Q: What are the two sequences?

A: The target, from a Flavobacterium histidine kinase, is: MTNLTIFYTDDDEDDLSFFEDAVESLPEKIQLKTYNGGDKLLVAIYNPPPTPHVVFLDLNMPGKNGFDVLTELRNSEKKDIPVIIFSTSNEPGIIEKCRLLGANLFITKPVLMKDIVKSIEHALRINWKEFVPDTKNFVYKS

The starting antibody Fv is: VH: QVQLQESGAEVMKPGASVKISCKATGYSILLHSMEWMKQRPGGGLEYIGEIDPFDGSTYYNEKFKGKATFTADTSSNTAYMQLSSLTSEDSAVYYCARGGFSFPYWGQGTTLTVSS VL: DIELTQSPATLSVTPGDSVSLSCRASQSIDGFLHWYQQKSHEPPRLLIKYAKTRESGIPSRFSGSGSGTDFTLSINSVETEDFGMYFCGQNSGWQFTFGGGTKLEIK

Q: Where does the antibody sit?

A: On a largely helical surface that mixes charged target residues (Asp39, Lys64, Glu72, Lys97) with greasy ones (Leu42, Tyr46, Phe67, Ile94, Leu100). Numbering runs sequentially along each chain. All structures and binding changes here are computed, with no measurement to confirm them.

Q: Does light Asp30→Glu, in CDR-L1, improve complementarity with the target?

A: No, predicted binding is about the same. Aspartate has no steady contact, while the longer glutamate reaches target Lys40, apparently to little benefit. The starting design remains the current lead.

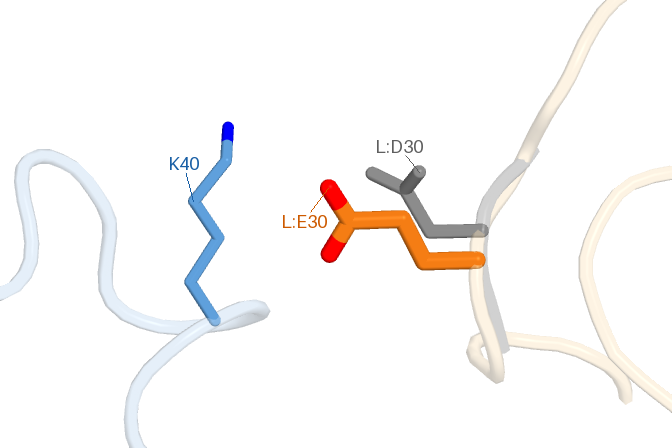
Light Asp30→Glu beside target Lys40, with the old side chain gray, the new one orange and target residues blue. These views use one predicted model apiece and draw its polar contacts as dashes; the discussion ignores those that don't recur across predictions.

Q: Does the heavy Asp52→Ser variant bind less well than the current lead?

A: Yes, far less well in the prediction. This CDR-H2 aspartate forms a salt bridge with target Lys97, which neutral serine cannot do. The variant has no reliable placement, so the lost charge pair is only an inferred cause. Aspartate stays.

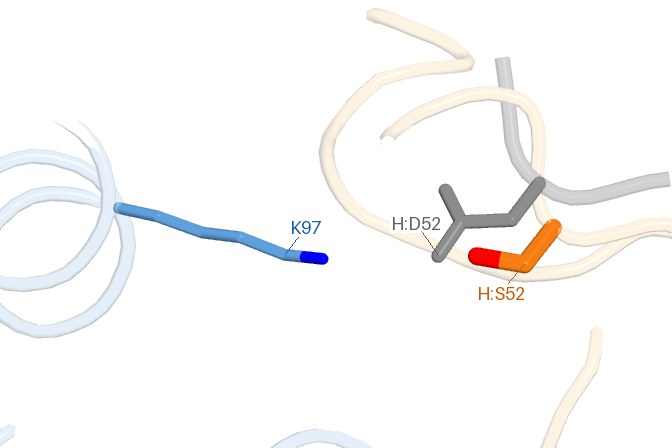
Heavy Asp52→Ser with target Lys97.

Q: What happens to binding with heavy Asp55→Tyr, in the same loop?

A: It is predicted to go up. Aspartate makes no lasting contact, whereas tyrosine rests against target Phe67, and the backbone of heavy Leu30 gains a hydrogen bond to Lys97. Covering an aromatic surface with another ring plausibly helps. This becomes the current lead.

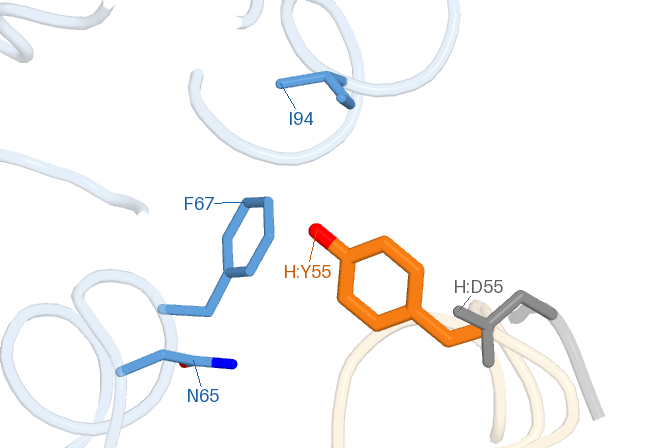
Heavy Asp55→Tyr near target Asn65, Phe67 and Ile94.

Q: Could heavy Phe101→Trp, in CDR-H3, cost the binder some grip?

A: Yes, the modelled grip loosens sharply. Phenylalanine nestles among target Leu42, Lys64, Asp68, Val69 and Glu72. With tryptophan the complex cannot be placed with confidence, perhaps because the larger ring does not fit. It is dropped.

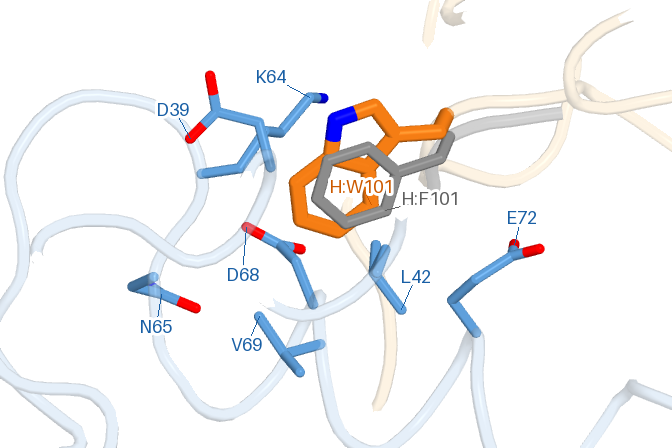
Heavy Phe101→Trp amid target Leu42, Lys64, Asp68, Val69, Glu72 and their neighbors.

Q: Could heavy Phe101→Gln weaken the interaction?

A: Yes, it is predicted to weaken it greatly, again leaving no dependable pose. Glutamine is polar and offers no ring to lie against Leu42 and Val69. Together, the two replacements suggest that this pocket selects for both size and hydrophobicity. Phenylalanine stays.

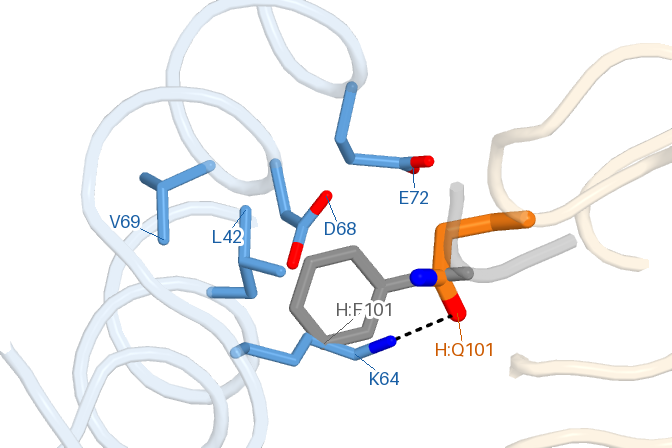
Heavy Phe101→Gln amid target Leu42, Lys64, Asp68, Val69 and Glu72.

Q: Would light Asp30→Ala bind weaker than the current lead, or stronger?

A: Probably neither; the predictions are roughly equal. Aspartate now grazes target Val43, and alanine makes no consistent contact. With glutamate also neutral, this position seems to contribute little so far. The current lead stands.

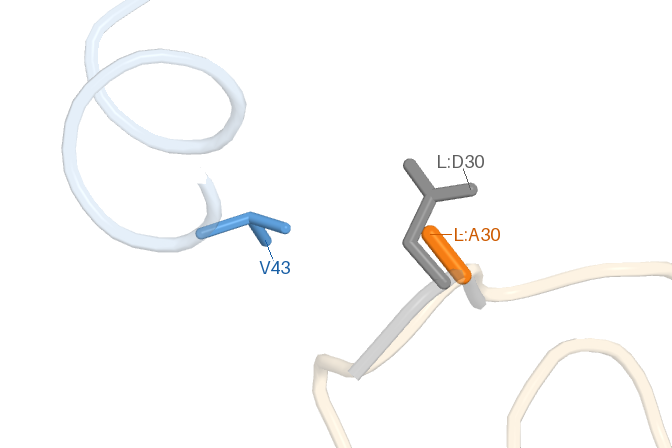
Light Asp30→Ala near target Val43.

Q: Does light Gly93→Glu, in CDR-L3, improve the fit?

A: No, computed binding is essentially unchanged. Glycine just brushes target Gly63, and glutamate finds no stable partner, so the added charge presumably faces solvent. Glycine is kept.

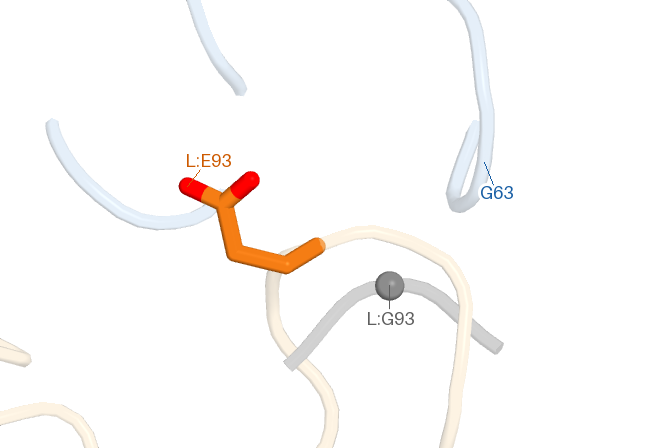
Light Gly93→Glu near target Gly63.

Q: Does the heavy Leu31→Glu variant bind less well than the current lead?

A: Yes, predicted binding is much poorer. This CDR-H1 leucine lies against target Lys97 and Leu100. Glutamate could in principle pair with the lysine, but no trustworthy pose emerges, suggesting that this spot needs a greasy side chain more than a charge. Leucine stays.

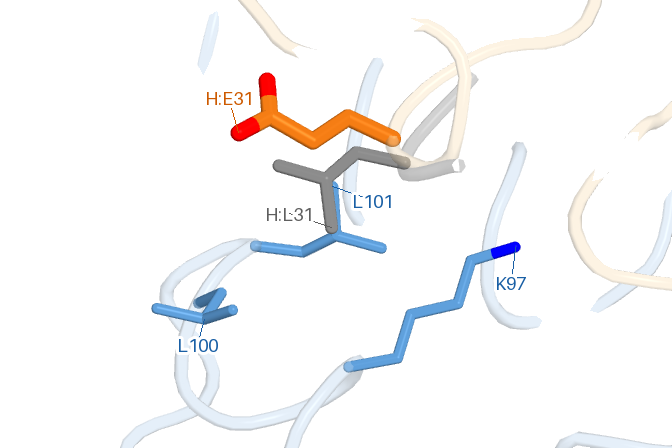
Heavy Leu31→Glu, overlaid on the earlier design's pose, with target Lys97, Leu100 and Leu101.

Q: What happens to binding with light Phe32→Ala, in CDR-L1?

A: It is predicted to rise substantially. Phenylalanine presses against target Asp39 and Val43, while alanine only skims Val43. Yet heavy Phe101 gains contact with Gly38 and Asp39, and light Lys49 with Tyr46. The bulky ring may have kept its neighbors from seating fully. This is the new current lead.

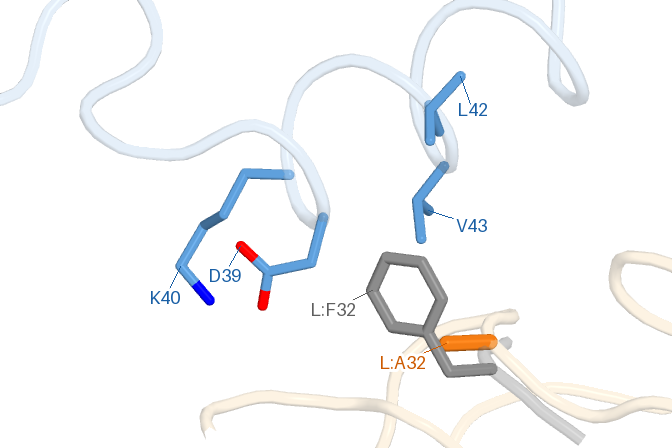
Light Phe32→Ala with target Asp39, Lys40, Leu42 and Val43.

Q: Could heavy Ser102→Tyr, in CDR-H3, cost some grip?

A: Yes, a great deal in the model. Serine hydrogen-bonds to target Glu72 through both backbone and side chain. Tyrosine retains a hydrogen bond and leans on Glu72, but heavy Phe101 and light Tyr50 lose touch with that residue, and light Lys49 loses its bond to the Asn75 backbone. Crowding seems to outweigh a new bond from light Tyr50 to Asp39. Serine stays.

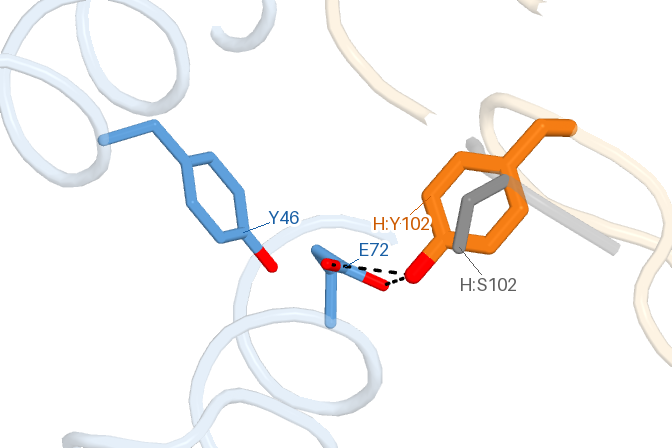
Heavy Ser102→Tyr with target Tyr46 and Glu72.

Q: Could heavy His32→Arg, in CDR-H1, weaken the interaction?

A: Yes, markedly, according to the prediction. Both residues touch and hydrogen-bond to target Thr71, and arginine also reaches Leu101. Light Ser92 gains a bond to Asp39, while light Lys49 loses its bond to Asn75. These contacts do not explain so large a drop. Histidine is retained.

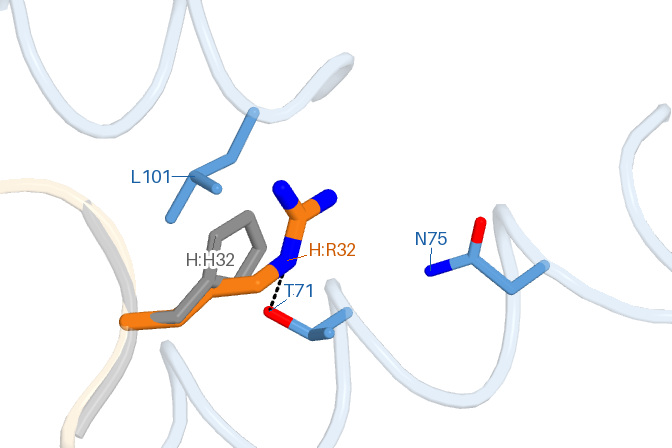
Heavy His32→Arg with target Thr71, Asn75 and Leu101.

Q: Would heavy Leu30→Phe, also in CDR-H1, bind weaker or stronger?

A: Neither, by the prediction. Leucine's backbone bond to target Lys97 gives way to a faint touch, and light Lys49 loses its links to Glu72 and Asn75. In exchange, heavy Asp52 regains its salt bridge with Lys97, heavy Phe101 bonds to Glu72 through its backbone, and heavy Tyr105 meets Asn75. The changes appear to cancel, and leucine stays.

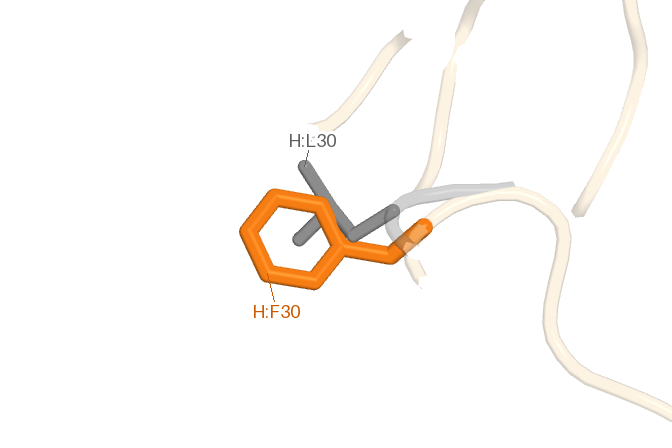
Heavy Leu30→Phe, with no target residue near enough to draw.

Q: Does heavy Tyr59→His, in CDR-H2, improve complementarity?

A: No, expected binding holds level. Neither ring engages the target steadily, so there is probably little to gain or lose. The current lead is unchanged.

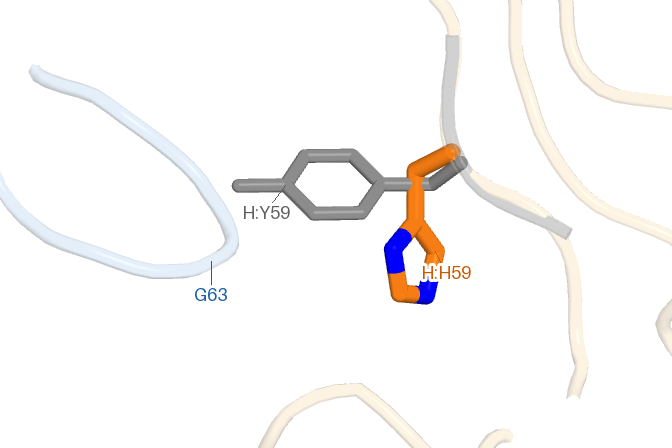
Heavy Tyr59→His with target Gly63.

Q: Does the light Tyr50→Val variant bind less well than the current lead?

A: Yes, it is predicted to bind less well. This CDR-L2 tyrosine spans target Leu42, Val43, Tyr46 and Glu72, while valine reaches only Val43 and Tyr46. Light Lys49 and Thr53 lose Tyr46, heavy His32 loses its bond to Thr71, and light Asp30 comes close to the like-charged Asp39. The broad ring seems to steady the surrounding interface, and it stays.

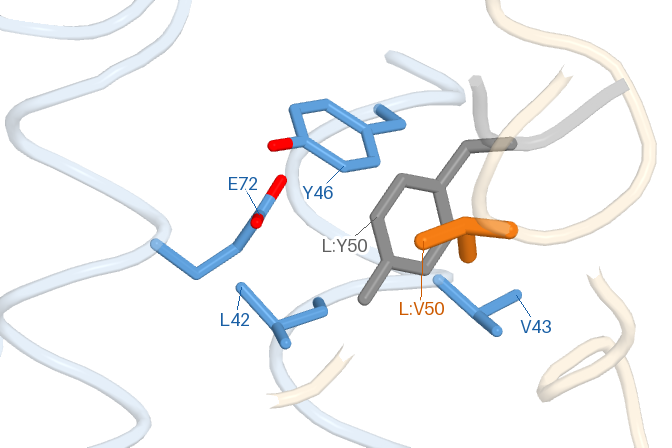
Light Tyr50→Val with target Leu42, Val43, Tyr46 and Glu72.

Q: What happens to binding with heavy Phe54→Arg, in CDR-H2?

A: It falls steeply in the prediction. Phenylalanine covers target Phe67, Gly93, Ile94 and Lys97, whereas arginine finds no lasting contact. The antibody shifts, losing links from heavy Leu30 to Lys97, heavy His32 to Thr71 and light Lys49 to Glu72. A positive charge probably suits neither the greasy patch nor the adjoining lysine. Phenylalanine is kept.

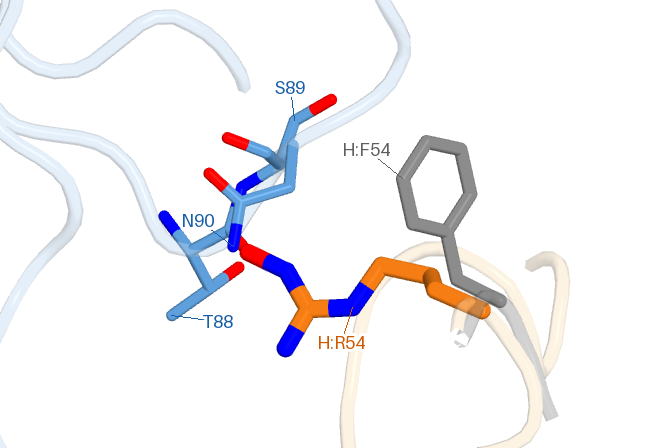
Heavy Phe54→Arg, with the old binder overlaid on the new pose, near target Thr88, Ser89 and Asn90.

Q: Could light Ala32→Ser cost some grip?

A: No, the computed grip stays about as before. Both residues make only glancing contact with target Val43, which fits the idea that small size matters more here than polarity. Alanine remains.

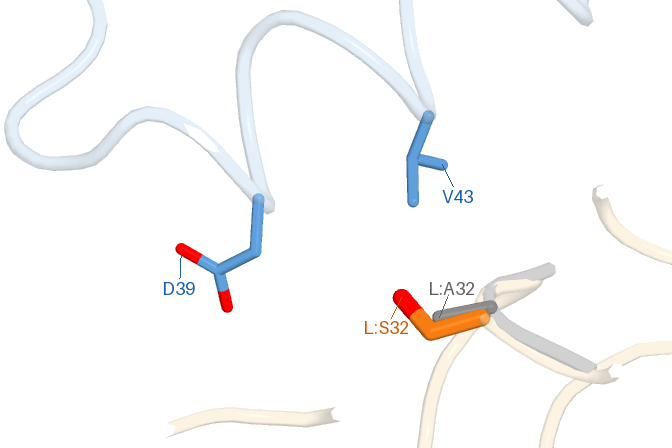
Light Ala32→Ser with target Asp39 and Val43.

Q: Could light Thr53→Val, in CDR-L2, weaken the interaction?

A: Unlikely; it is predicted to strengthen it. Both residues sit against target Tyr46, but valine swaps a hydroxyl for a methyl, which may suit the aromatic ring better. Light Ala32 now touches Asp39 and light Tyr50 hydrogen-bonds to it. Light Lys49 trades contact with Tyr46 for closer contact with Glu72, which heavy Phe101 lets go. Valine is carried forward.

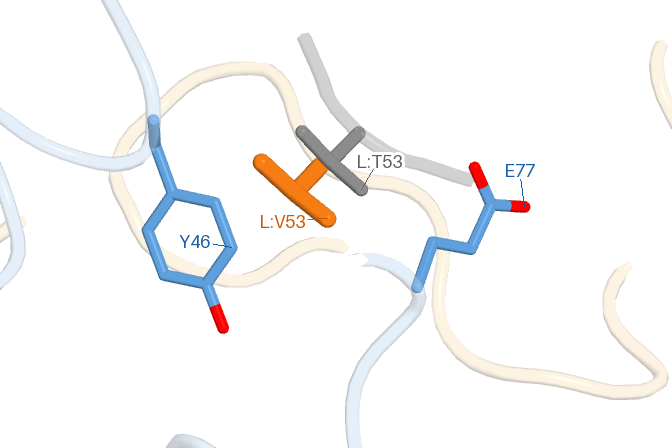
Light Thr53→Val with target Tyr46 and Glu77.

Q: Which design is best overall?

A: The one combining heavy Asp55→Tyr with light Phe32→Ala/Thr53→Val. Its interface is modelled with confidence, and it is predicted to bind far better than the start.

Its sequence is: VH: QVQLQESGAEVMKPGASVKISCKATGYSILLHSMEWMKQRPGGGLEYIGEIDPFYGSTYYNEKFKGKATFTADTSSNTAYMQLSSLTSEDSAVYYCARGGFSFPYWGQGTTLTVSS VL: DIELTQSPATLSVTPGDSVSLSCRASQSIDGALHWYQQKSHEPPRLLIKYAKVRESGIPSRFSGSGSGTDFTLSINSVETEDFGMYFCGQNSGWQFTFGGGTKLEIK

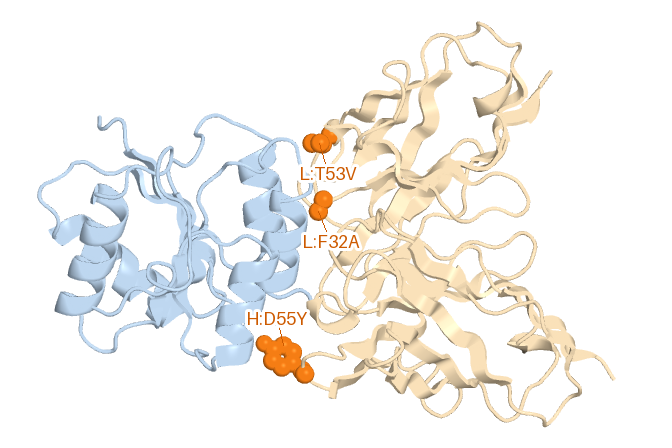
The final complex, with the target pale blue, the binder pale orange and the side chains that differ from the start as orange spheres.

Q: What does this target want from a binder?

A: The predictions favor well-fitted hydrophobic contacts. In the heavy chain, that means Phe101 against target Leu42 and Val69, Phe54 against Ile94, Tyr55 against Phe67 and Leu31 against Leu100. In the light chain, it means broad Tyr50 and nonpolar Val53 against target Tyr46, with a small residue at position 32.

Among polar residues, they favor heavy His32 at target Thr71 and compact heavy Ser102 at Glu72. Heavy Asp52 is also worth keeping, though its bridge to Lys97 is not steady in the final model. Salt bridges from heavy Glu35 and Glu50 to Lys64, and from light Lys49 to Glu72, appear in both the starting and final models but are untested.

Light positions 30 and 93 and heavy positions 30 and 59 tolerate the replacements tried. The predictions argue against charges at heavy 31, 32 and 54, a polar or larger side chain at heavy 101, and bulk at heavy 102 or light 32.